How does a small helical protein grip a surface where greasy and polar side chains alternate along exposed strands, next to a charged loop? That is the problem posed by this site on insulin-like growth factor-binding protein 7 from Percomorphaceae. Covering nonpolar surface is generally favorable, but any polar group cut off from water needs a new partner.

The target sequence: LNSVCLPPAPVIVTPPGQVYNVSGSQVYLSCEAVGVPTPVLTWRKVLGGKRKAALLPGDRDNLAIQTRGGPEKHQVTGWVLISPLTEEEDGSYECHAFNSKGEASAIGEIHLVESIDEIKTGLKEDEL

The starting binder, a 63-residue miniprotein: GLSPEEEEELRRFLRQMAIFFRIAERFERSGQLEKFLPDGYTLEEEFEMQFELFLRRLRRRRQ

Structure prediction before any mutation:
């Protein structure tokens, strides 16, 4: 769809959603935003208890950030890559897109579960 | 050379890339790497591209 309207203020067109996996596994979140000019995309982990959010990637050896996109596309995609998944990565993650015209954000979630079968049985039917 | 601020930026970039490569190898072993390298890039090509972009950013600040 080359006639897609490209807004000046950022819009998140693919939010990160929810992912589930077991300890020791590999997971990722993705987020895609559009805007003119091309937004800068950053990730934060939402911290319960005290701090609101910590900018990623931080200092963890099991977490990396990857970003892809270009100015001519007016689109950026970002990923949070985690391997291995541990209890420390369980929680909520904010994708934030920013340019001179505004900003947008979306929340994704990583859920550590005891078995992969738990992932399919209840969550998609309960999605609003 | 580099200013102390530029040296810290380089150090941070290299550390983050090293972590990314270690994680990417784990995704490669599970057959998931191509999701993060669209366009068929190898890990080496991804590093070269990211490093060149980093260097271009530093050059603009030095001017």
């Amino acid at each position: 769809l080359n006639s897609v309207c490209l807004p000046p203020a950022p819009v998140i067109v693919t939010p990160p959603g929810q992912v589930y996996n077991v300890s020791g596994s590999q997971v990722y979140l993705s987020c895609e935003a559009v805007g003119v000019p091309t937004p800068v995309l950053t990730w934060r982990k939402v911290l319960g208890g005290k701090r609101k959010a910590a900018l990623l990637p931080g200092d963890r050896d099991n977490l990396a950030i990857q970003t892809r996109g270009g100015p001519e596309k007016h689109q950026v995609t970002g990923w949070v890559l985690i391997s291995p998944l541990t209890e420390e990565e369980d929680g909520s993650y904010e994708c934030h897109a920013f340019n001179s015209k505004g900003e947008a954000s979306a929340i994704g979630e990583i859920h550590l579960v005891e078995s992969i079968d738990e992932i399919k049985t209840g969550l998609k039917e309960d999605e609003l | 050379g580099l200013s102390p601020e530029e040296e810290e930026e380089l150090r941070r970039f290299l550390r983050q890339m090293a972590i990314f490569f270690r994680i990417a190898e784990r995704f490669e072993r599970s057959g998931q790497l191509e999701k993060f390298l669209p366009d068929g890039y190898t890990l080496e090509e991804e590093f070269e591209m990211q490093f060149e972009l980093f260097l271009r950013r530093l050059r603009r600040r030095r001017q």

All the structures and binding outcomes here are computed predictions, and none has been measured. Every mutation is made in the binder, and each variant is compared with the parent sequence, meaning the best design up to that point.

## Isoleucine at 36

Does phenylalanine 36 to isoleucine improve the fit to the target? Yes, predicted binding improves. In helix 2, the phenylalanine lies against target Tyr28, Trp79 and Leu81. Isoleucine gives up Trp79 but keeps the other two, and its backbone forms a hydrogen bond to target Gln66.

Elsewhere, binder Met49 reaches target Arg68 and binder Gln50 bonds to the backbone of target Thr67, while binder Phe27 and Ser30 lose contacts with target Leu81 and Gln26, respectively. Perhaps the smaller side chain lets the binder settle differently. This variant becomes the parent sequence.

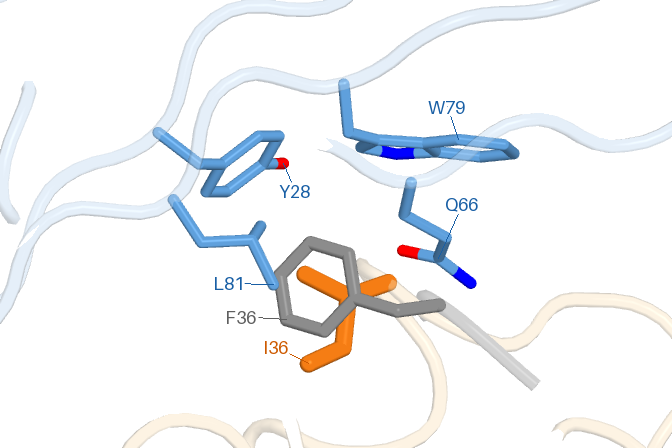
Phenylalanine 36 (gray) to isoleucine (orange), with target Tyr28, Gln66, Trp79 and Leu81 in blue. These views use one predicted model apiece and draw its polar contacts as dashes; some don't hold up in repeat predictions, and the text doesn't count them.

## Valine at 20, glutamine at 36

With phenylalanine 20 to valine and isoleucine 36 to glutamine, is binding tightened or loosened? Greatly loosened, by the prediction, and no reliable bound arrangement emerges. In helix 1, Phe20 covers target Ala64, Gln66 and Leu81. Shrinking it while making position 36 polar probably strips away nonpolar packing, though we cannot divide the blame.

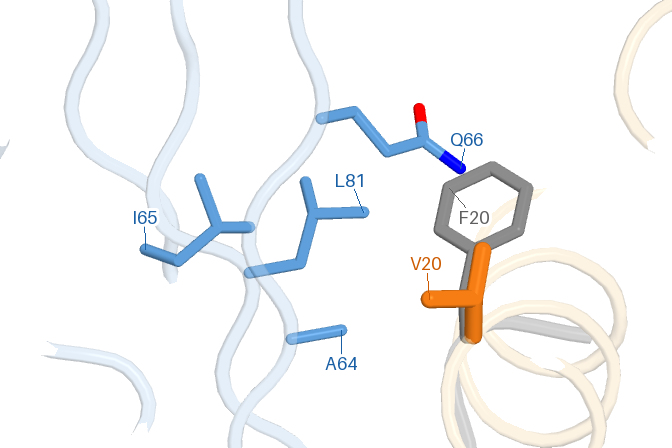
Phenylalanine 20 to valine, beside target Ala64, Ile65, Gln66 and Leu81.

## Tryptophan at 36

Would isoleucine 36 to tryptophan make the binder hold on any differently? Yes, it is predicted to bind more weakly. The large ring meets target Trp79 and Leu81, but loses the contact with target Tyr28 and the backbone hydrogen bond to target Gln66. Shape seems to matter here as well as hydrophobicity, and isoleucine stays.

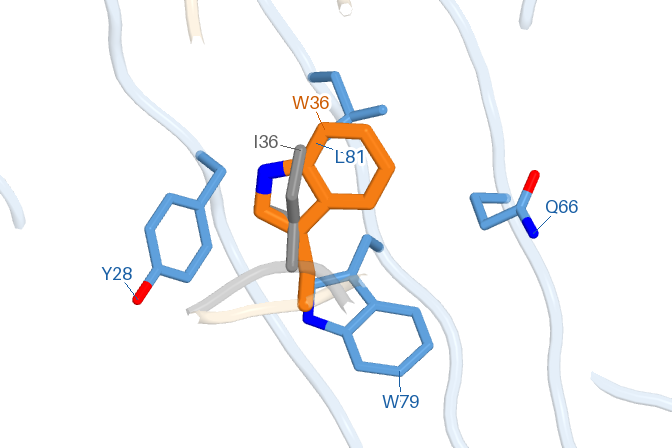
Isoleucine 36 to tryptophan, among target Tyr28, Gln66, Trp79 and Leu81.

## Alanine at 23

Does isoleucine 23 to alanine improve complementarity? No, computed binding worsens sharply. From helix 1, isoleucine rests against target Asn62, Leu63, Leu81 and Ser83. With alanine, the binder cannot be placed with confidence. A lone methyl group presumably cannot fill that space, which suggests that Ile23 is an anchor.

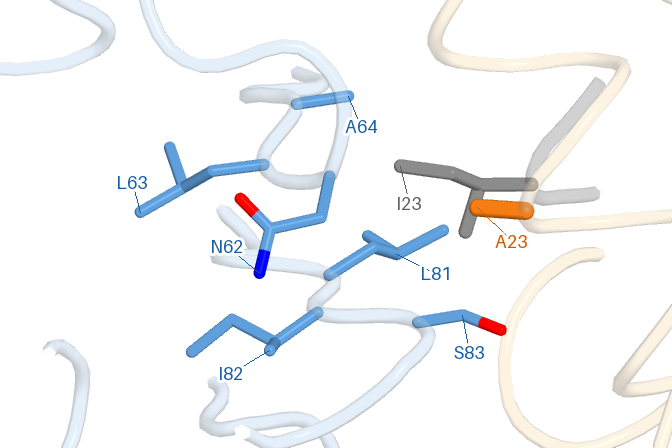
Isoleucine 23 to alanine, near target Asn62, Leu63, Leu81 and Ser83.

## Arginine at 41

Does tyrosine 41 to arginine tighten binding or loosen it? Seemingly neither, in the prediction. This loop tyrosine leans on target Arg68, and its replacement puts two positive charges close together. We might expect a penalty, but flexible side chains and surrounding water may soften the repulsion. With nothing gained, the parent sequence keeps tyrosine.

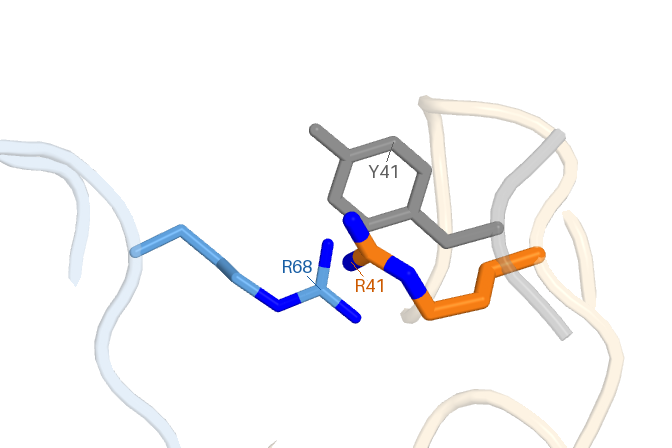
Tyrosine 41 to arginine, next to target Arg68.

## Lysine at 16

Would glutamine 16 to lysine change how well the binder holds? No, predicted binding is essentially the same. Either residue, projecting from helix 1, lies against target Pro57. Lysine adds a hydrogen bond to the backbone of target Gly58, while binder Gln50 loses its bond to target Thr67. The two changes may cancel, and the mutation is not kept.

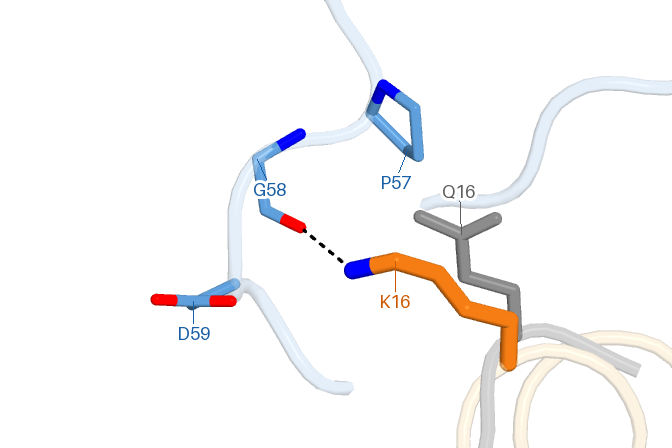
Glutamine 16 to lysine, alongside target Pro57, Gly58 and Asp59.

## Glutamine at 20

Does phenylalanine 20 to glutamine make a better match to the target? No, modelled binding is about unchanged. Glutamine still touches target Ala64, loses target Leu81, and forms a hydrogen bond to target Gln66 where the ring simply rested against it. A polar partner can apparently make up for some lost packing. The parent sequence stands.

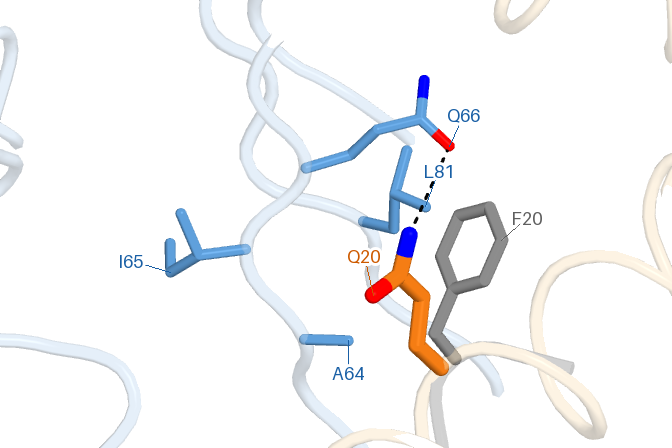
Phenylalanine 20 to glutamine, with target Ala64, Gln66 and Leu81.

## Threonine at 23, tyrosine at 38

With isoleucine 23 to threonine and proline 38 to tyrosine, is the grip tighter or looser? Much looser, as computed. Of isoleucine's target partners, threonine retains only Leu81. The loop tyrosine keeps proline's contact with target Trp79 and adds target Arg68, while binder Gln50 loses its bond to target Thr67.

The thinner packing at 23 fits the alanine result, but removing a proline also frees the backbone, so either mutation could contribute. Neither is kept.

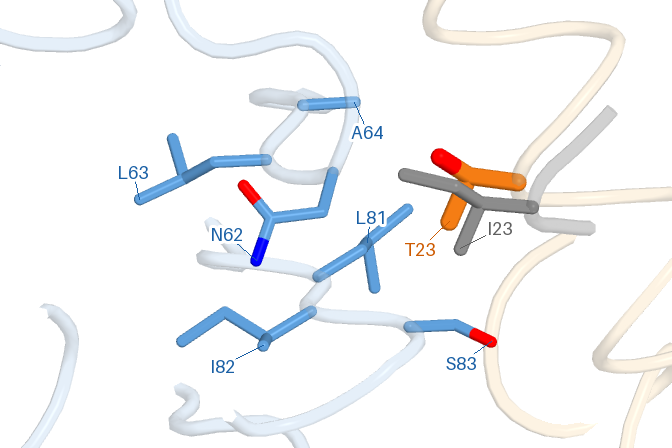
Isoleucine 23 to threonine, near target Asn62, Leu63, Leu81 and Ser83.

## Tryptophan at 20, glutamate at 35

Would phenylalanine 20 to tryptophan, together with lysine 35 to glutamate, alter binding? Yes, it is predicted to be stronger. Tryptophan lies on target Ala64 and, having a ring NH that phenylalanine lacks, bonds to target Gln66. It leaves target Leu81, which binder Phe27 now touches again.

In helix 2, glutamate keeps lysine's packing against target Tyr28 and adds a hydrogen bond to it, although a backbone bond to target Trp79 is lost. Binder Ile23 and Arg26 also let go of target Ser83. Each new side chain combines packing with a polar bond, so neither can take sole credit. Both enter the parent sequence.

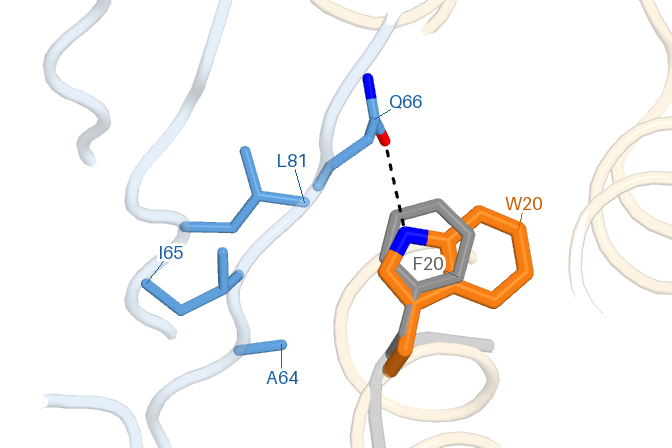
Phenylalanine 20 to tryptophan, beside target Ala64, Gln66 and Leu81.

## Lysine at 36

Does isoleucine 36 to lysine improve the interface? No, predicted binding is far worse. Lysine only grazes target Tyr28, and both the packing against target Leu81 and the backbone bond to target Gln66 disappear. Burying a charge in this nonpolar patch is probably too costly, and a few new contacts along helix 1 do not rescue the variant.

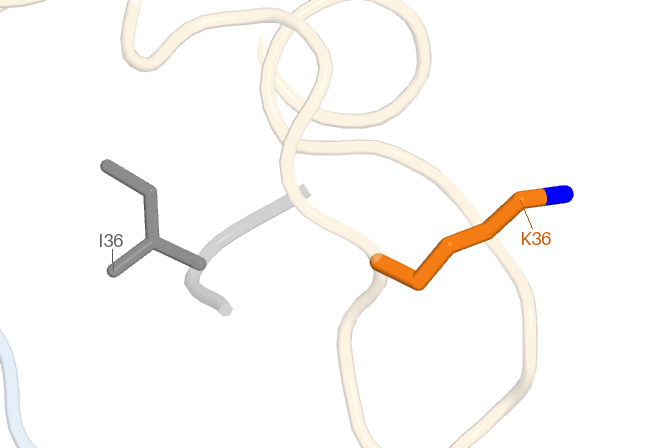
Isoleucine 36 to lysine, with the old binder overlaid on the new pose and no target residue close enough to draw.

## Isoleucine at 20

With tryptophan 20 to isoleucine, does binding tighten or loosen? It loosens greatly, going by the model. Isoleucine touches target Ala64, but its side chain cannot hydrogen-bond to target Gln66. Binder Phe27 also loses target Leu81, and binder Asp39 loses its salt bridge to target Arg68.

Phenylalanine, glutamine and tryptophan all engage Gln66 in some way, so a short, branched side chain may simply lack the reach. Tryptophan stays.

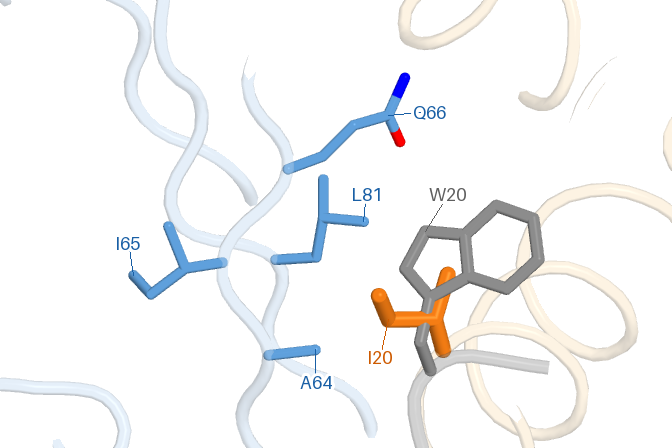
Tryptophan 20 to isoleucine, with target Ala64, Gln66 and Leu81.

## Lysine at 19, arginine at 36

Would isoleucine 19 to lysine plus isoleucine 36 to arginine make any difference? Yes, binding is expected to be far weaker, and no dependable complex is predicted. Ile19 in helix 1 sits against target Asp61, where lysine might in principle form a salt bridge. Arginine, however, brings charge to position 36, where lysine alone fares badly. That could explain the loss, leaving the effect at 19 unknown.

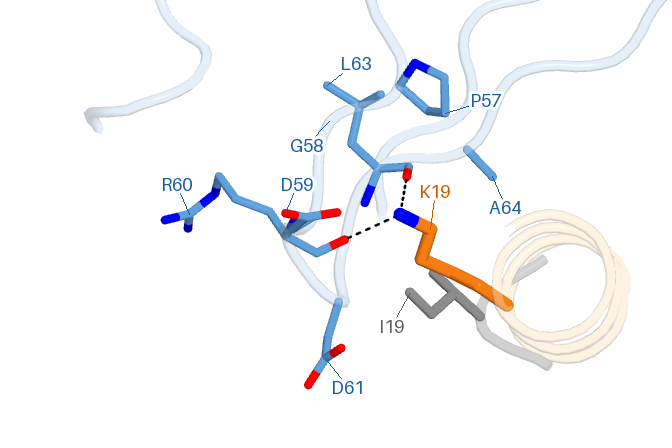
Isoleucine 19 to lysine, near target Asp59, Arg60 and Asp61.

## Alanine at 22

Does arginine 22 to alanine improve complementarity? No, computed binding hardly changes. In the parent sequence, this helix 1 arginine only brushes target Asp61, and alanine makes no lasting contact. Opposite charges can apparently be neighbors without contributing much. Arginine is retained.

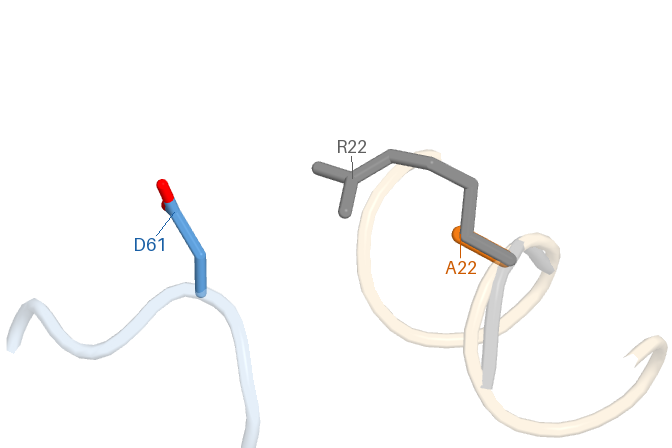
Arginine 22 to alanine, beside target Asp61.

## Lysine at 37

Is binding tightened or loosened by leucine 37 to lysine? Loosened, according to the prediction. This loop leucine only skims target Gln66 and Arg68, and lysine finds no steady partner, so their own contacts explain little. Binder Gln50 does lose its bond to the backbone of target Thr67, hinting that leucine helps position other parts of the binder. The mutation is dropped.

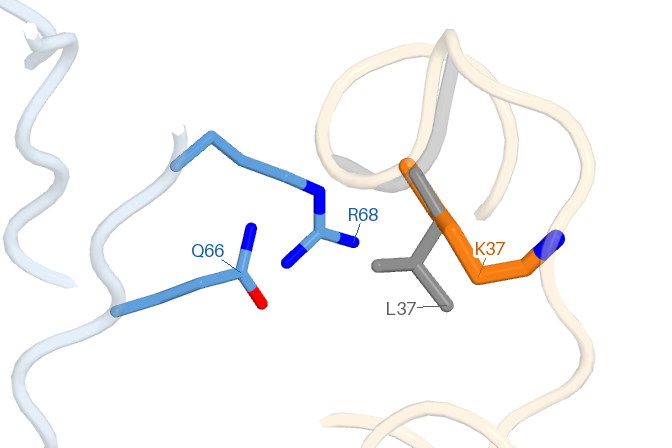
Leucine 37 to lysine, with target Gln66 and Arg68.

## Phenylalanine at 35, isoleucine at 38

Would glutamate 35 to phenylalanine and proline 38 to isoleucine change the binder's hold? Yes, the modelled hold is much weaker. Phenylalanine spreads over target Tyr28, Trp79 and Leu81 but lacks glutamate's hydrogen bond. Position 38 trades a faint contact with target Trp79 for one with target Arg68.

Meanwhile, binder Ile36 loses both target Tyr28 and its backbone bond to target Gln66. The new ring may displace its neighbor, or the loop may shift without proline. The parent sequence is unchanged.

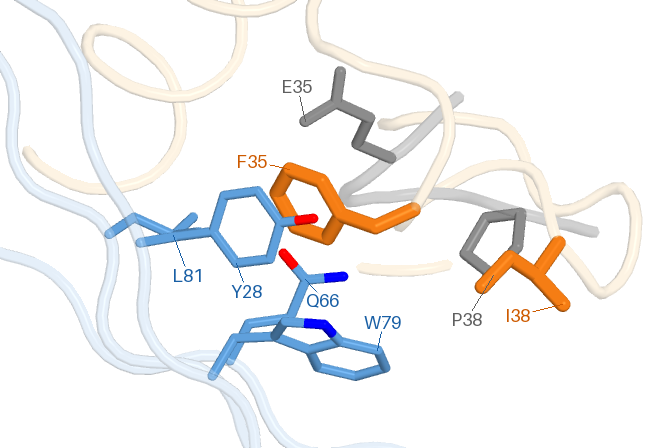
Glutamate 35 to phenylalanine and proline 38 to isoleucine, with target Tyr28, Gln66, Trp79 and Leu81.

## Proline at 39, tyrosine at 46

Do aspartate 39 to proline and glutamate 46 to tyrosine improve the fit? Yes, predicted binding improves, even though both mutations remove salt bridges to target Arg68. From helix 3, tyrosine lies against target Gln66 and bonds to the backbone of target Thr67. The proline has no steady target contact but may stiffen its loop.

Binder Ile36 now reaches target Trp79, binder Pro38 meets target Arg68, and binder Arg22 bonds to the backbone of target Asp61. Exposed salt bridges often contribute little, which may explain why the exchange pays. We cannot separate the two mutations, and both join the parent sequence.

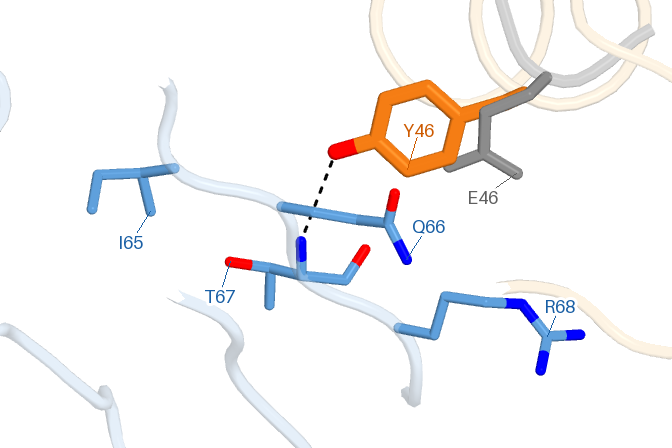
Glutamate 46 to tyrosine, alongside target Ile65, Gln66, Thr67 and Arg68.

## Lysine at 15, alanine at 37

With arginine 15 to lysine and leucine 37 to alanine, is binding tighter or looser? Far looser, by the computation. Arg15 in helix 1 bonds to the backbone of target Asp59, whereas lysine, with the same charge but less reach, holds no steady contact. Alanine just grazes target Arg68 and may remove structural support supplied by leucine. Either could be responsible, and neither is kept.

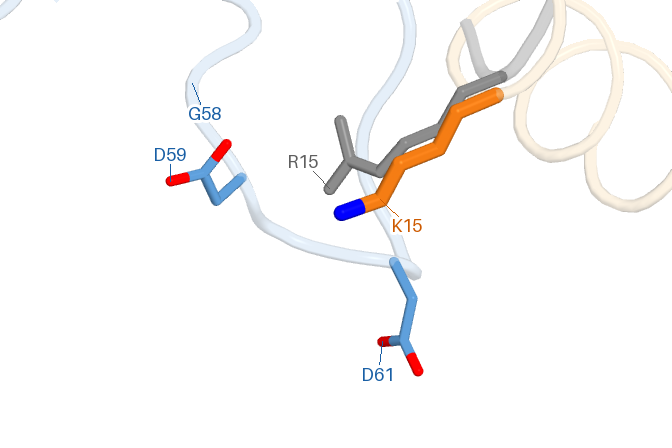
Arginine 15 to lysine, near target Gly58, Asp59 and Asp61.

## What the target asks of a binder

The best design overall comes from the variant that introduces Pro39 and Tyr46, and it also carries Trp20, Glu35 and Ile36. Its interface is modelled with confidence, and its predicted binding is far better than that of the starting binder.

Its sequence: GLSPEEEEELRRFLRQMAIWFRIAERFERSGQLEEILPPGYTLEEYFEMQFELFLRRLRRRRQ

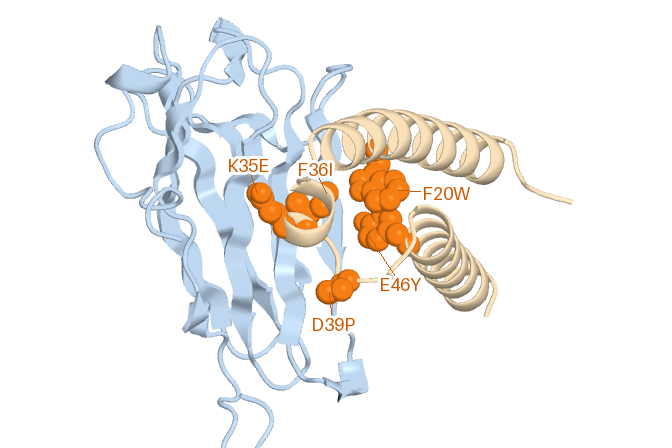
The final complex, with the target in pale blue, the binder in pale orange and the side chains that differ from the start as orange spheres.

So what do the predictions favor? At the center, they favor branched, nonpolar side chains: binder Ile23 against target Leu63 and Leu81, and binder Ile36 against target Tyr28, Trp79 and Leu81, with its backbone bonded to target Gln66. Binder position 20 seems to need enough reach to engage that same glutamine, through packing or a hydrogen bond.

Around this center, the favored design combines packing with hydrogen bonds, placing binder Glu35 at target Tyr28 and binder Tyr46 at target Gln66 and Thr67, though neither mutation is tested alone. Binder Leu37 is worth preserving, and possibly Arg15, while positions 16, 22 and 41 tolerate the replacements tried. Salt bridges to target Arg68 appear dispensable when other contacts take their place.

The predictions argue against shrinking binder position 23, putting a short, branched residue at 20, or placing a positive charge or a bulky ring at 36.